Client: Here are the two sequences.

The target, a coenzyme Q-binding protein COQ10 START domain-containing protein from unclassified Candidatus Omnitrophota: MAFFGKKKSAQPAAPKIKEKIIHHFVFLEMPIELVAAAVMPWGEAPWWPTKGCSIKYVRKTPGDLQVGTKFRQKILRLLAPSWDIEVAQFIPERQLQFKFLNGPLKGYEDIKLEWRYNGTRVDYELHYQPRGLLNMIIWPILGQKNYDNSIKVVFAAFKEHIAKIYKEQQEKTF

The starting design, a 63-residue minibinder: MELTRDERIRLLAEEPPNEDGRPVLFDYVAADGTILHYVADPNPNVPQVSEEEFEELLRRYAR

Co-folded model of the target and the binder:
């Protein structure tokens, strides 16, 4: 929880003009196991949006998700870059963290789940900045808007998916 | 002990503000599938906002 408002400093890379931080949480009146089942296959899940989202994850390391599992993150636009990311932290039903290994950006994507208040809290945090001087100029002009918009579409799809699945489960129990 | 939705929203809103004093934006997905959007700030209110307004606040405070 220290990441979500306890950092009282200009030192974190977050206040740097070039660094981008996306921080969002969702609370769900649902069991953590159900929510985790949707979150842990991040990027690979059937609910991952295809409309309005140009971000795609392609698995490079076969097998169960674990620290060290690698993906290729692709931007589905003409001449757009792709790059490698790696699972940096993995705690089943509690945390999934990816780090950027190469490409135009450096940073990390961190997803945490927590059972509290008789429901599930999902915290999403994405920190990124351009890698190198050339990308400090190019990324804000050519890449950033589409990337940030795609992330918002992913969250919309996630919320809709979870709401739909849980509603279907409740209807099935009758 | 069962918490009501209003109690949950107030407890979630009492989380510390972000580092820059930005309001805390969160979604609430109810058991019936309803999706609600909330803004928690240092003020005493936790106003519900429209989806459009929430997306605008996300753009404003994520950048």
């Amino acid at each position: 929880m220290a990441f979500f408002g306890k950092k009282k400093s200009a030192q974190p890379a977050a206040p740097k003009i070039k660094e981008k931080i996306i921080h969002h949480f969702v609370f769900l009146e649902m069991p953590i196991e159900l929510v985790a089942a949707a979150v842990m296959p991040w990027g690979e899940a059937p609910w991952w949006p295809t409309k309005g989202c140009s971000i795609k994850y392609v698995r490079k390391t076969p097998g169960d998700l674990q620290v060290g599992t690698k993906f290729r993150q692709k931007i589905l636009r003409l001449l757009a870059p792709s790059w490698d990311i790696e699972v940096a932290q993995f705690i089943p039903e509690r945390q999934l963290q990816f780090k950027f290994l190469n490409g135009p950006l450096k940073g990390y994507e961190d997803i945490k789940l927590e059972w509290r208040y008789n429901g599930t809290r999902v915290d999403y945090e994405l920190h990124y900045q351009p890698r190198g001087l050339l990308n400090m100029i190019i990324w804000p002009i050519l890449g950033q808007k589409n990337y940030d918009n795609s992330i918002k579409v992913v969250f919309a799809a996630f919320k809709e998916h979870i709401a739909k699945i849980y509603k279907e489960q409740q209807e099935k129990t009758f | 002990m069962e918490l009501t939705r209003d109690e949950r929203i107030r407890l979630l809103a009492e989380e510390p503000p972000n580092e820059d004093g930005r309001p805390v934006l969160f979604d609430y997905v109810a058991a019936d599938g309803t999706i609600l959007h909330y803004v928690a700030d240092p003020n005493p209110n936790v106003p519900q906002v429209s989806e459009e307004e929430f997306e605008e606040l996300l753009r404003r405070y994520a950048r």

What does the site look like?

Consultant: The binder's first strand pairs with the target's strand from Phe25 to Phe27. Its first helix rests on the target's Phe25, Phe27 and Tyr117, with salt bridges to Glu29, Arg116 and Arg121. Across the paired strands lies a target helix bearing Lys159 and Ala163. Every structure and outcome here is computed, so each is plausible but unconfirmed by experiment.

Client: What does V29A do to the starting design, our first incumbent?

Consultant: It brings a predicted loss. The binder's Val29, in the first strand, packs against the target's Leu28 and Ala163. Alanine keeps the backbone hydrogen bonds and the Leu28 contact but no longer reaches Ala163, so valine's extra bulk probably helps.

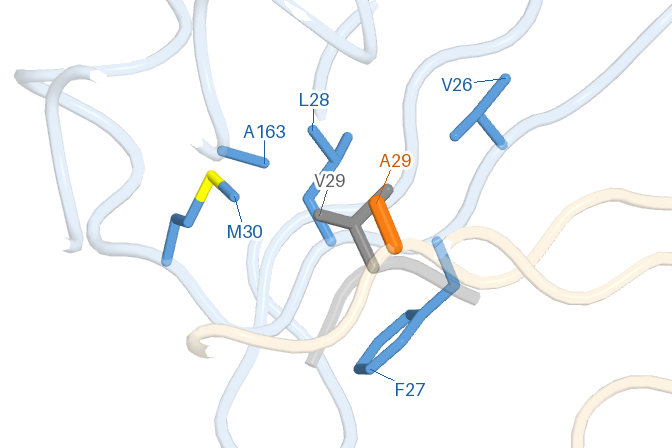
V29A beside target Val26, Phe27, Leu28, Met30 and Ala163, with the old side chain gray, the new one orange and target residues blue. These views use one predicted model apiece and draw its polar contacts as dashes; the description keeps to bonds found in a majority of the models.

Client: What about L12I, E15D, Y28H and A62K together?

Consultant: Computed binding goes down sharply, and the complex has no reliable arrangement. In the incumbent, Leu12 sits against the target's Phe25, Phe27 and Tyr117, Glu15 pairs with its Arg116 and Arg121, and Tyr28 meets its Phe27 and Glu29. Ala62 is peripheral. Altered shape and shorter reach may spoil those fits, but no single substitution can be blamed.

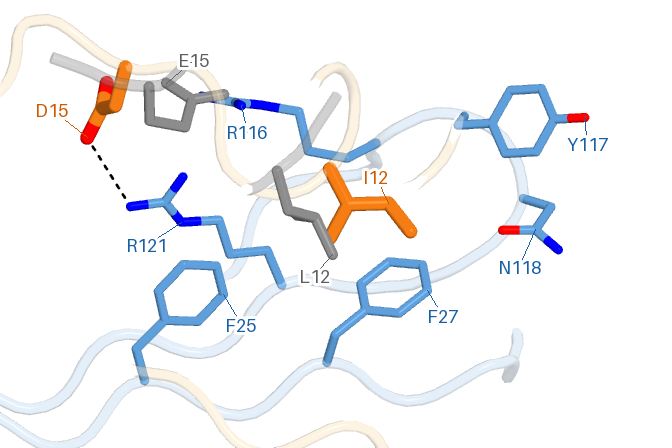
L12I and E15D with target Phe25, Phe27, Arg116, Tyr117 and Arg121.

Client: And F26Q alone?

Consultant: That variant is predicted to bind far worse, with no dependable placement. The binder's Phe26, in the pairing strand, lies against the target's Phe25. A polar amide is probably a poor replacement for that nonpolar contact.

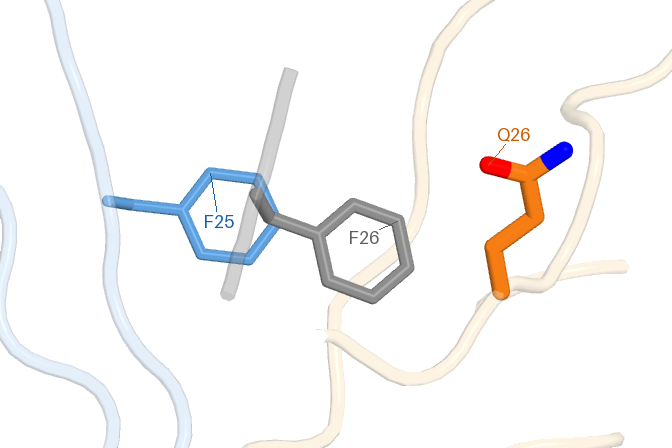
F26Q near target Phe25, with the variant laid onto the earlier design's pose.

Client: How does L12S with V24Y fare?

Consultant: It is expected to be a much weaker binder, and its position is uncertain. The binder's Leu12 and Val24 both cover the target's Phe25 in the incumbent. Serine offers little nonpolar surface and tyrosine may crowd the strand; either could be responsible.

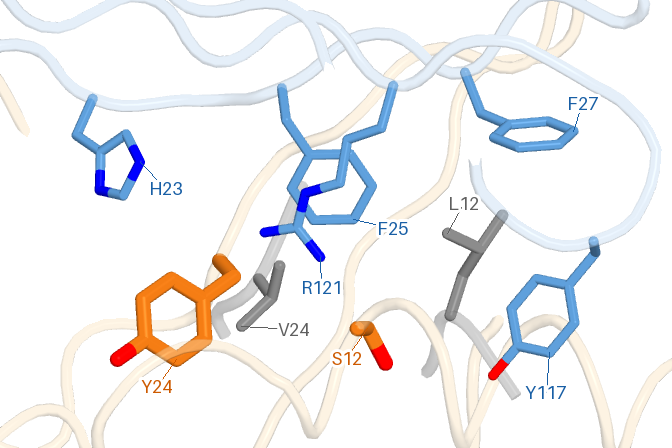
L12S and V24Y among target His23, Phe25, Phe27, Tyr117 and Arg121.

Client: Suppose we combine L25A, F26V, D27T and Y28G.

Consultant: The result is a large predicted loss, without a credible complex. These all lie in the binder's pairing strand, where Asp27 hydrogen-bonds to the target's His24 and forms a salt bridge with its Lys159. Threonine lacks that charge, while glycine removes the Tyr28 ring and may loosen the strand.

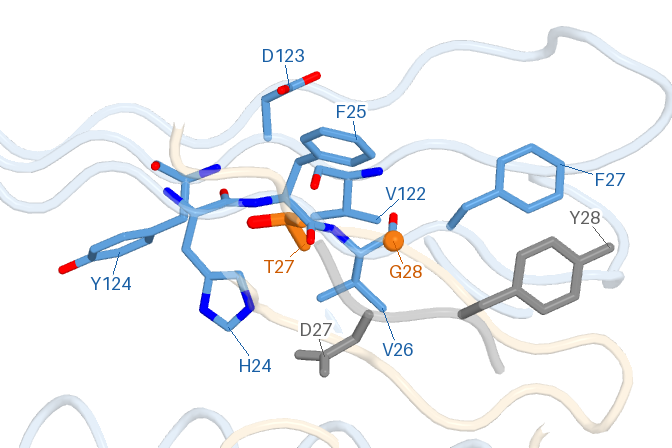
D27T and Y28G near target His24, Phe25, Val26 and Phe27, with the variant laid onto the earlier design's pose.

Client: What happens with D27L and R63W?

Consultant: Computed binding goes down steeply, leaving no trustworthy pose. Leucine cannot reproduce the polar bonds from the binder's Asp27 to the target's His24 and Lys159. That is the likelier cause, since the binder's Arg63 only grazes the target.

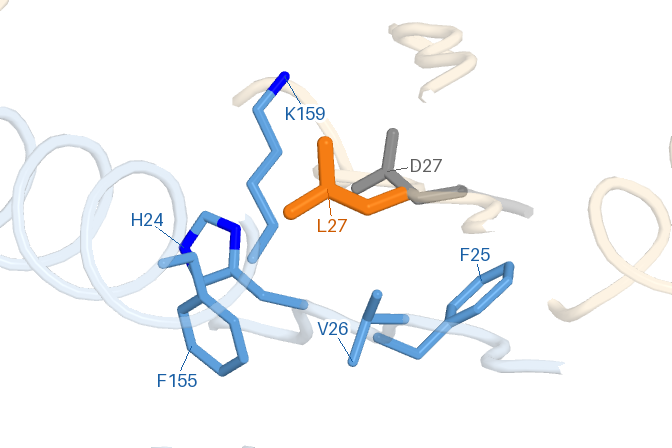
D27L with target His24, Phe25, Val26, Phe155 and Lys159.

Client: And P16S, P17K, N18R and D27E?

Consultant: This variant is predicted to bind better and becomes the incumbent. Ser16, at the end of the binder's first helix, adds a hydrogen bond to the target's Arg121 that proline did not make. Glu27 keeps aspartate's contacts, including the salt bridge, while Lys17 and Arg18 in the loop make little or no contact. The binder's Glu15 also now packs against the target's Arg116 and Tyr117, and its Glu55 against Lys152. The credit belongs to the set.

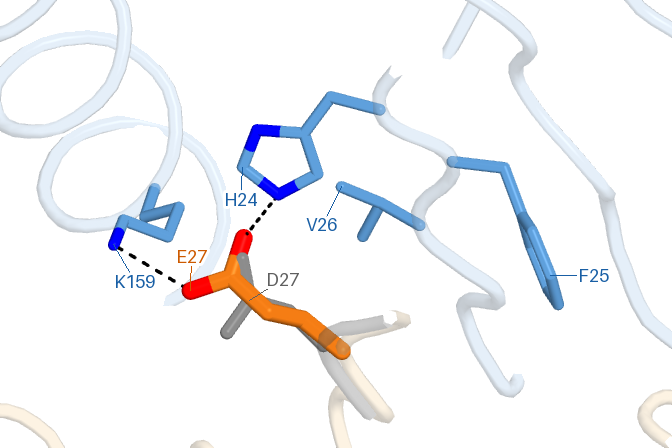
D27E beside target His24, Phe25, Val26 and Lys159.

Client: What does R63H do?

Consultant: Predicted binding is essentially unchanged, so the incumbent stays. The binder's terminal arginine brushes the target's Lys20, Ile21 and Gln144, and histidine brushes only Ile21. Such glancing contacts seem to matter little.

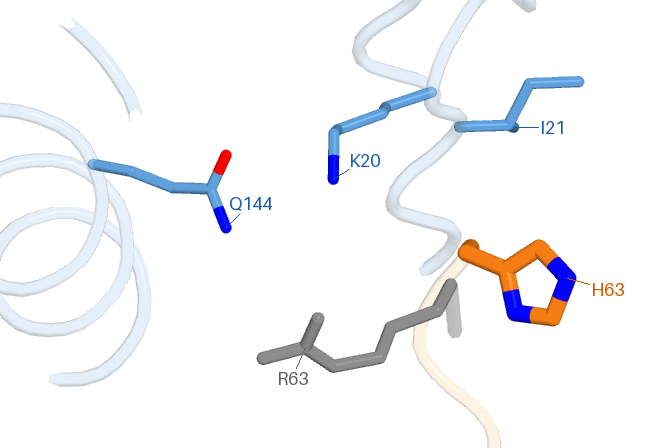
R63H near target Lys20, Ile21 and Gln144.

Client: And F26V by itself?

Consultant: Computed binding holds about level, and Phe26 is retained. Valine still packs on the target's Phe25, although the binder's Glu27 loses its backbone hydrogen bond to that residue. Set beside glutamine in the earlier background, this suggests that nonpolar character matters more here than a ring.

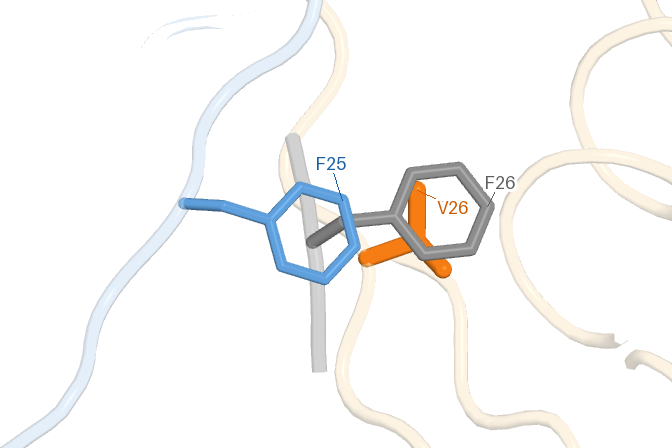
F26V next to target Phe25.

Client: How about L25F with E27W?

Consultant: That pair is expected to make a far weaker binder, with no well-defined placement. The binder's Leu25 only skims the target's Phe25, whereas Glu27 pairs with its Lys159. Tryptophan removes the charge and adds bulk, which plausibly disrupts the fit, though Phe25 in the binder may contribute.

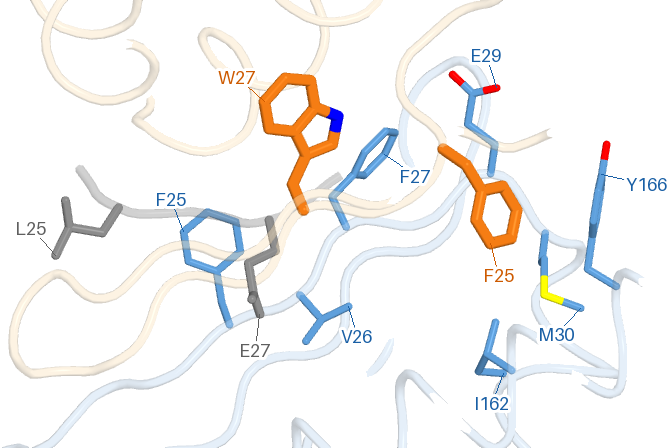
E27W and L25F with target Phe25, Val26, Phe27, Glu29 and Tyr166.

Client: What comes of L11Y, E15F, E27Q and A30R?

Consultant: There is a large predicted loss, and the docking is unreliable. The variant removes both the binder acid facing the target's Arg116 and Arg121 and the one facing Lys159. It also enlarges Leu11, which rests on the target's Tyr117, and the peripheral Ala30. Lost charge pairing is a reasonable suspect, but is not isolated.

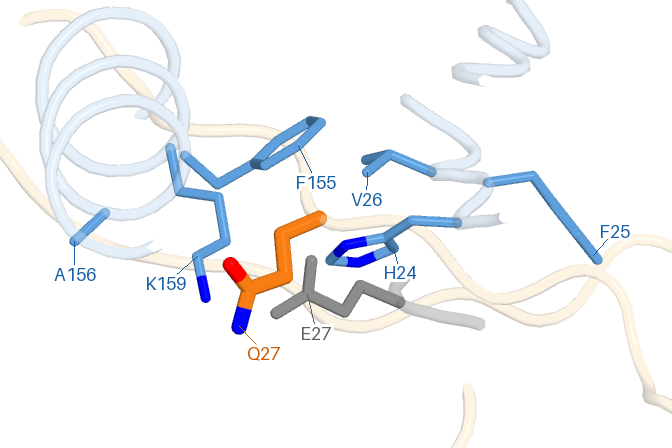
E27Q near target His24, Phe25, Val26 and Lys159, with the variant laid onto the earlier design's pose.

Client: And L12N, L25A, A30T and R63Q?

Consultant: The variant is predicted to bind worse. Asn12 still lies against the target's Phe25, Phe27 and Tyr117 and adds hydrogen bonds to Arg121. The binder's Ala25 loses a faint contact, while Thr30 and Gln63 remain marginal. Perhaps the new bonds do not repay putting an amide among aromatic rings, though the other substitutions cloud that reading.

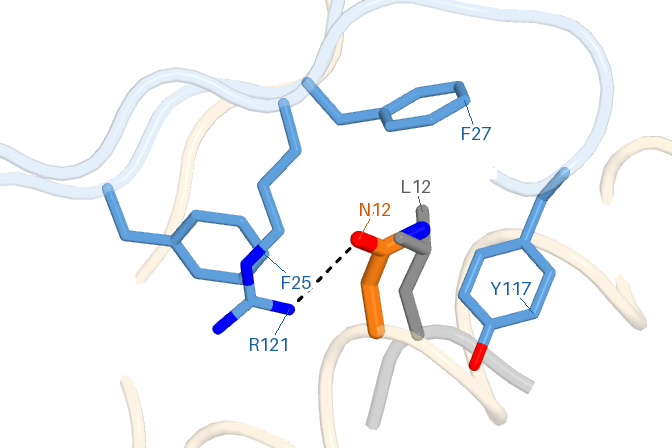
L12N among target Phe25, Phe27, Tyr117 and Arg121.

Client: What about L3P with P47E?

Consultant: Computed binding goes up, and both are carried forward. Pro3, in the binder's opening loop, packs on the target's Tyr117 as leucine did. The binder's Glu2 now meets the target's Asn118, and its Arg8 hydrogen-bonds to that residue's backbone. Proline may steady the loop, but an indirect effect from position 47, which has no steady contact before or after, remains possible.

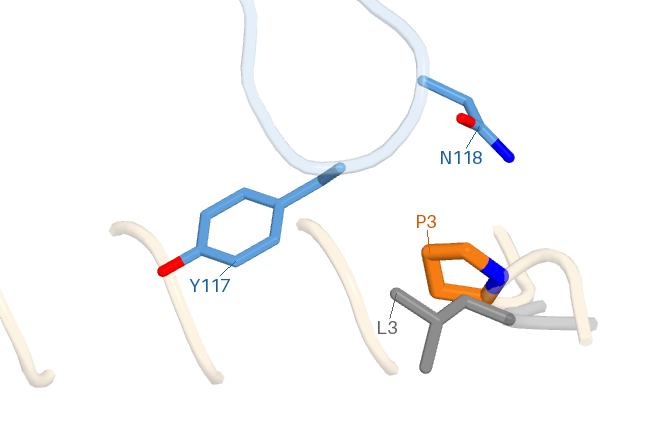
L3P beside target Tyr117 and Asn118.

Client: How do L12F, E27V, A31N and G33Y fare?

Consultant: They are predicted to bind much worse, with no convincing pose. Phenylalanine may overfill the space that the binder's Leu12 occupies, and valine cannot pair with the target's Lys159. The binder's Ala31, bonded through its backbone to the target's Glu29, and Gly33, close to Ala163, also grow, so the causes are entangled.

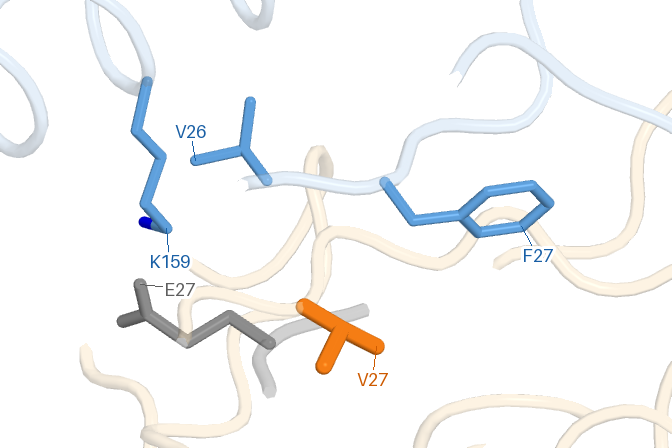
E27V with target Val26, Phe27 and Lys159.

Client: And P44L?

Consultant: It gives a predicted gain and joins the incumbent. Neither proline nor leucine at this spot in the binder's third strand makes steady contact with the target, so the contacts do not explain it. An effect on the binder's own fold is conceivable.

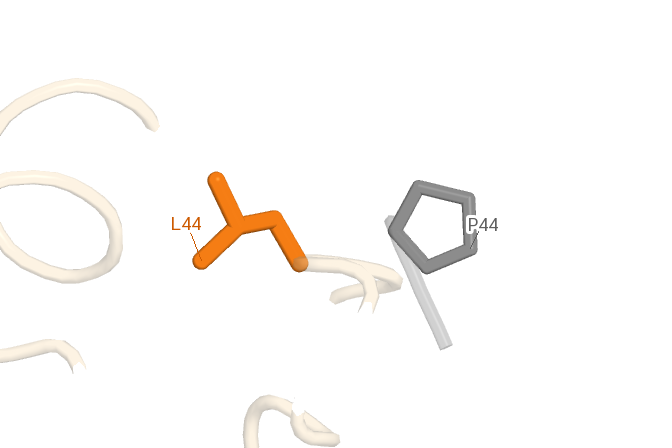
P44L with the old binder laid onto the new pose and no target residue close enough to draw.

Client: What does L12K do?

Consultant: It is expected to be a far weaker binder, and no arrangement is dependable. Here the effect of binder position 12 is isolated. Lysine puts a positive charge where leucine nestles among the target's Phe25, Phe27 and Tyr117, near Arg121, and probably suits neither the rings nor the arginine.

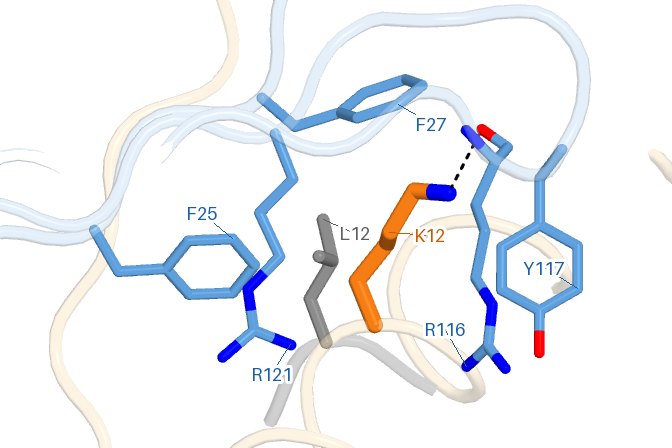
L12K with target Phe25, Phe27, Arg116, Tyr117 and Arg121.

Client: And E15H, L25E, F54M and E55Q?

Consultant: Computed binding goes down a long way, so the incumbent stands. His15 keeps the hydrogen bond to the target's Tyr117 but loses the salt bridges to Arg116 and Arg121. Gln55, in the binder's second helix, gives up a salt bridge that glutamate now makes with the target's Lys152. Glu25 and Met54 have no steady contact. The binder's Arg59 no longer sits near the like-charged Lys152, but that relief seems insufficient against the lost charge pairs.

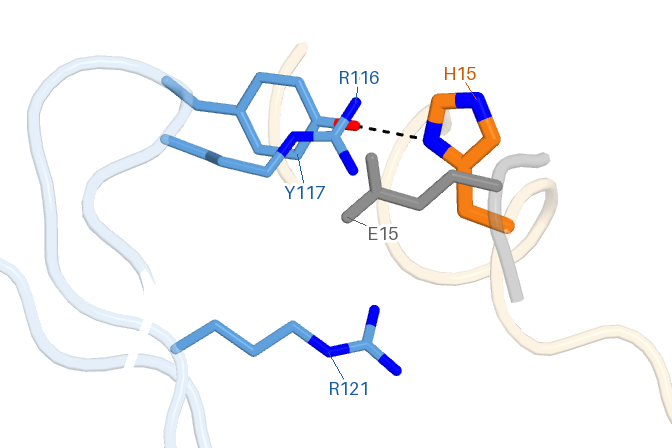
E15H beside target Arg116, Tyr117 and Arg121.

Client: Which design comes out best overall?

Consultant: The one carrying L3P, P16S, P17K, N18R, D27E, P44L and P47E. It is predicted to bind far better than the start, and its modelled interface is confident.

Its sequence is: MEPTRDERIRLLAEESKREDGRPVLFEYVAADGTILHYVADPNLNVEQVSEEEFEELLRRYAR

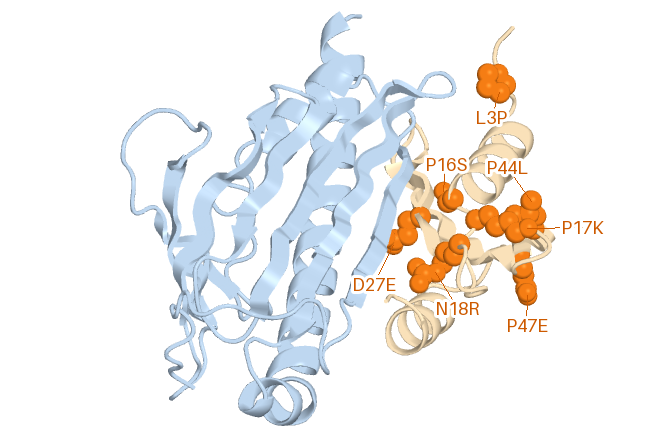
The whole final complex, with the target pale blue, the binder pale orange and side chains that differ from the start as orange spheres.

Client: So what does this target want from a binder?

Consultant: The predictions favor a strand paired with the target's Phe25 to Glu29, with a nonpolar side chain at binder position 26 and valine over alanine at 29. They also favor leucine at binder position 12, against the target's Phe25, Phe27 and Tyr117. Every variant replacing it is predicted to bind worse, though only lysine appears alone.

Around that core, they favor binder acids facing target bases: Glu15 toward Arg116 and Arg121, aspartate or glutamate at 27 toward Lys159 and, more tentatively, Glu55 toward Lys152. That evidence comes from combined substitutions, as does the support for Pro3 and Ser16. The binder's Arg5, Arg8 and Tyr28 hold the target's Glu29 in the final model, and Leu44 helps for reasons unclear.

The predictions argue against a positive charge at binder position 12, a polar amide at 26, and removing the acids at 15 or 27.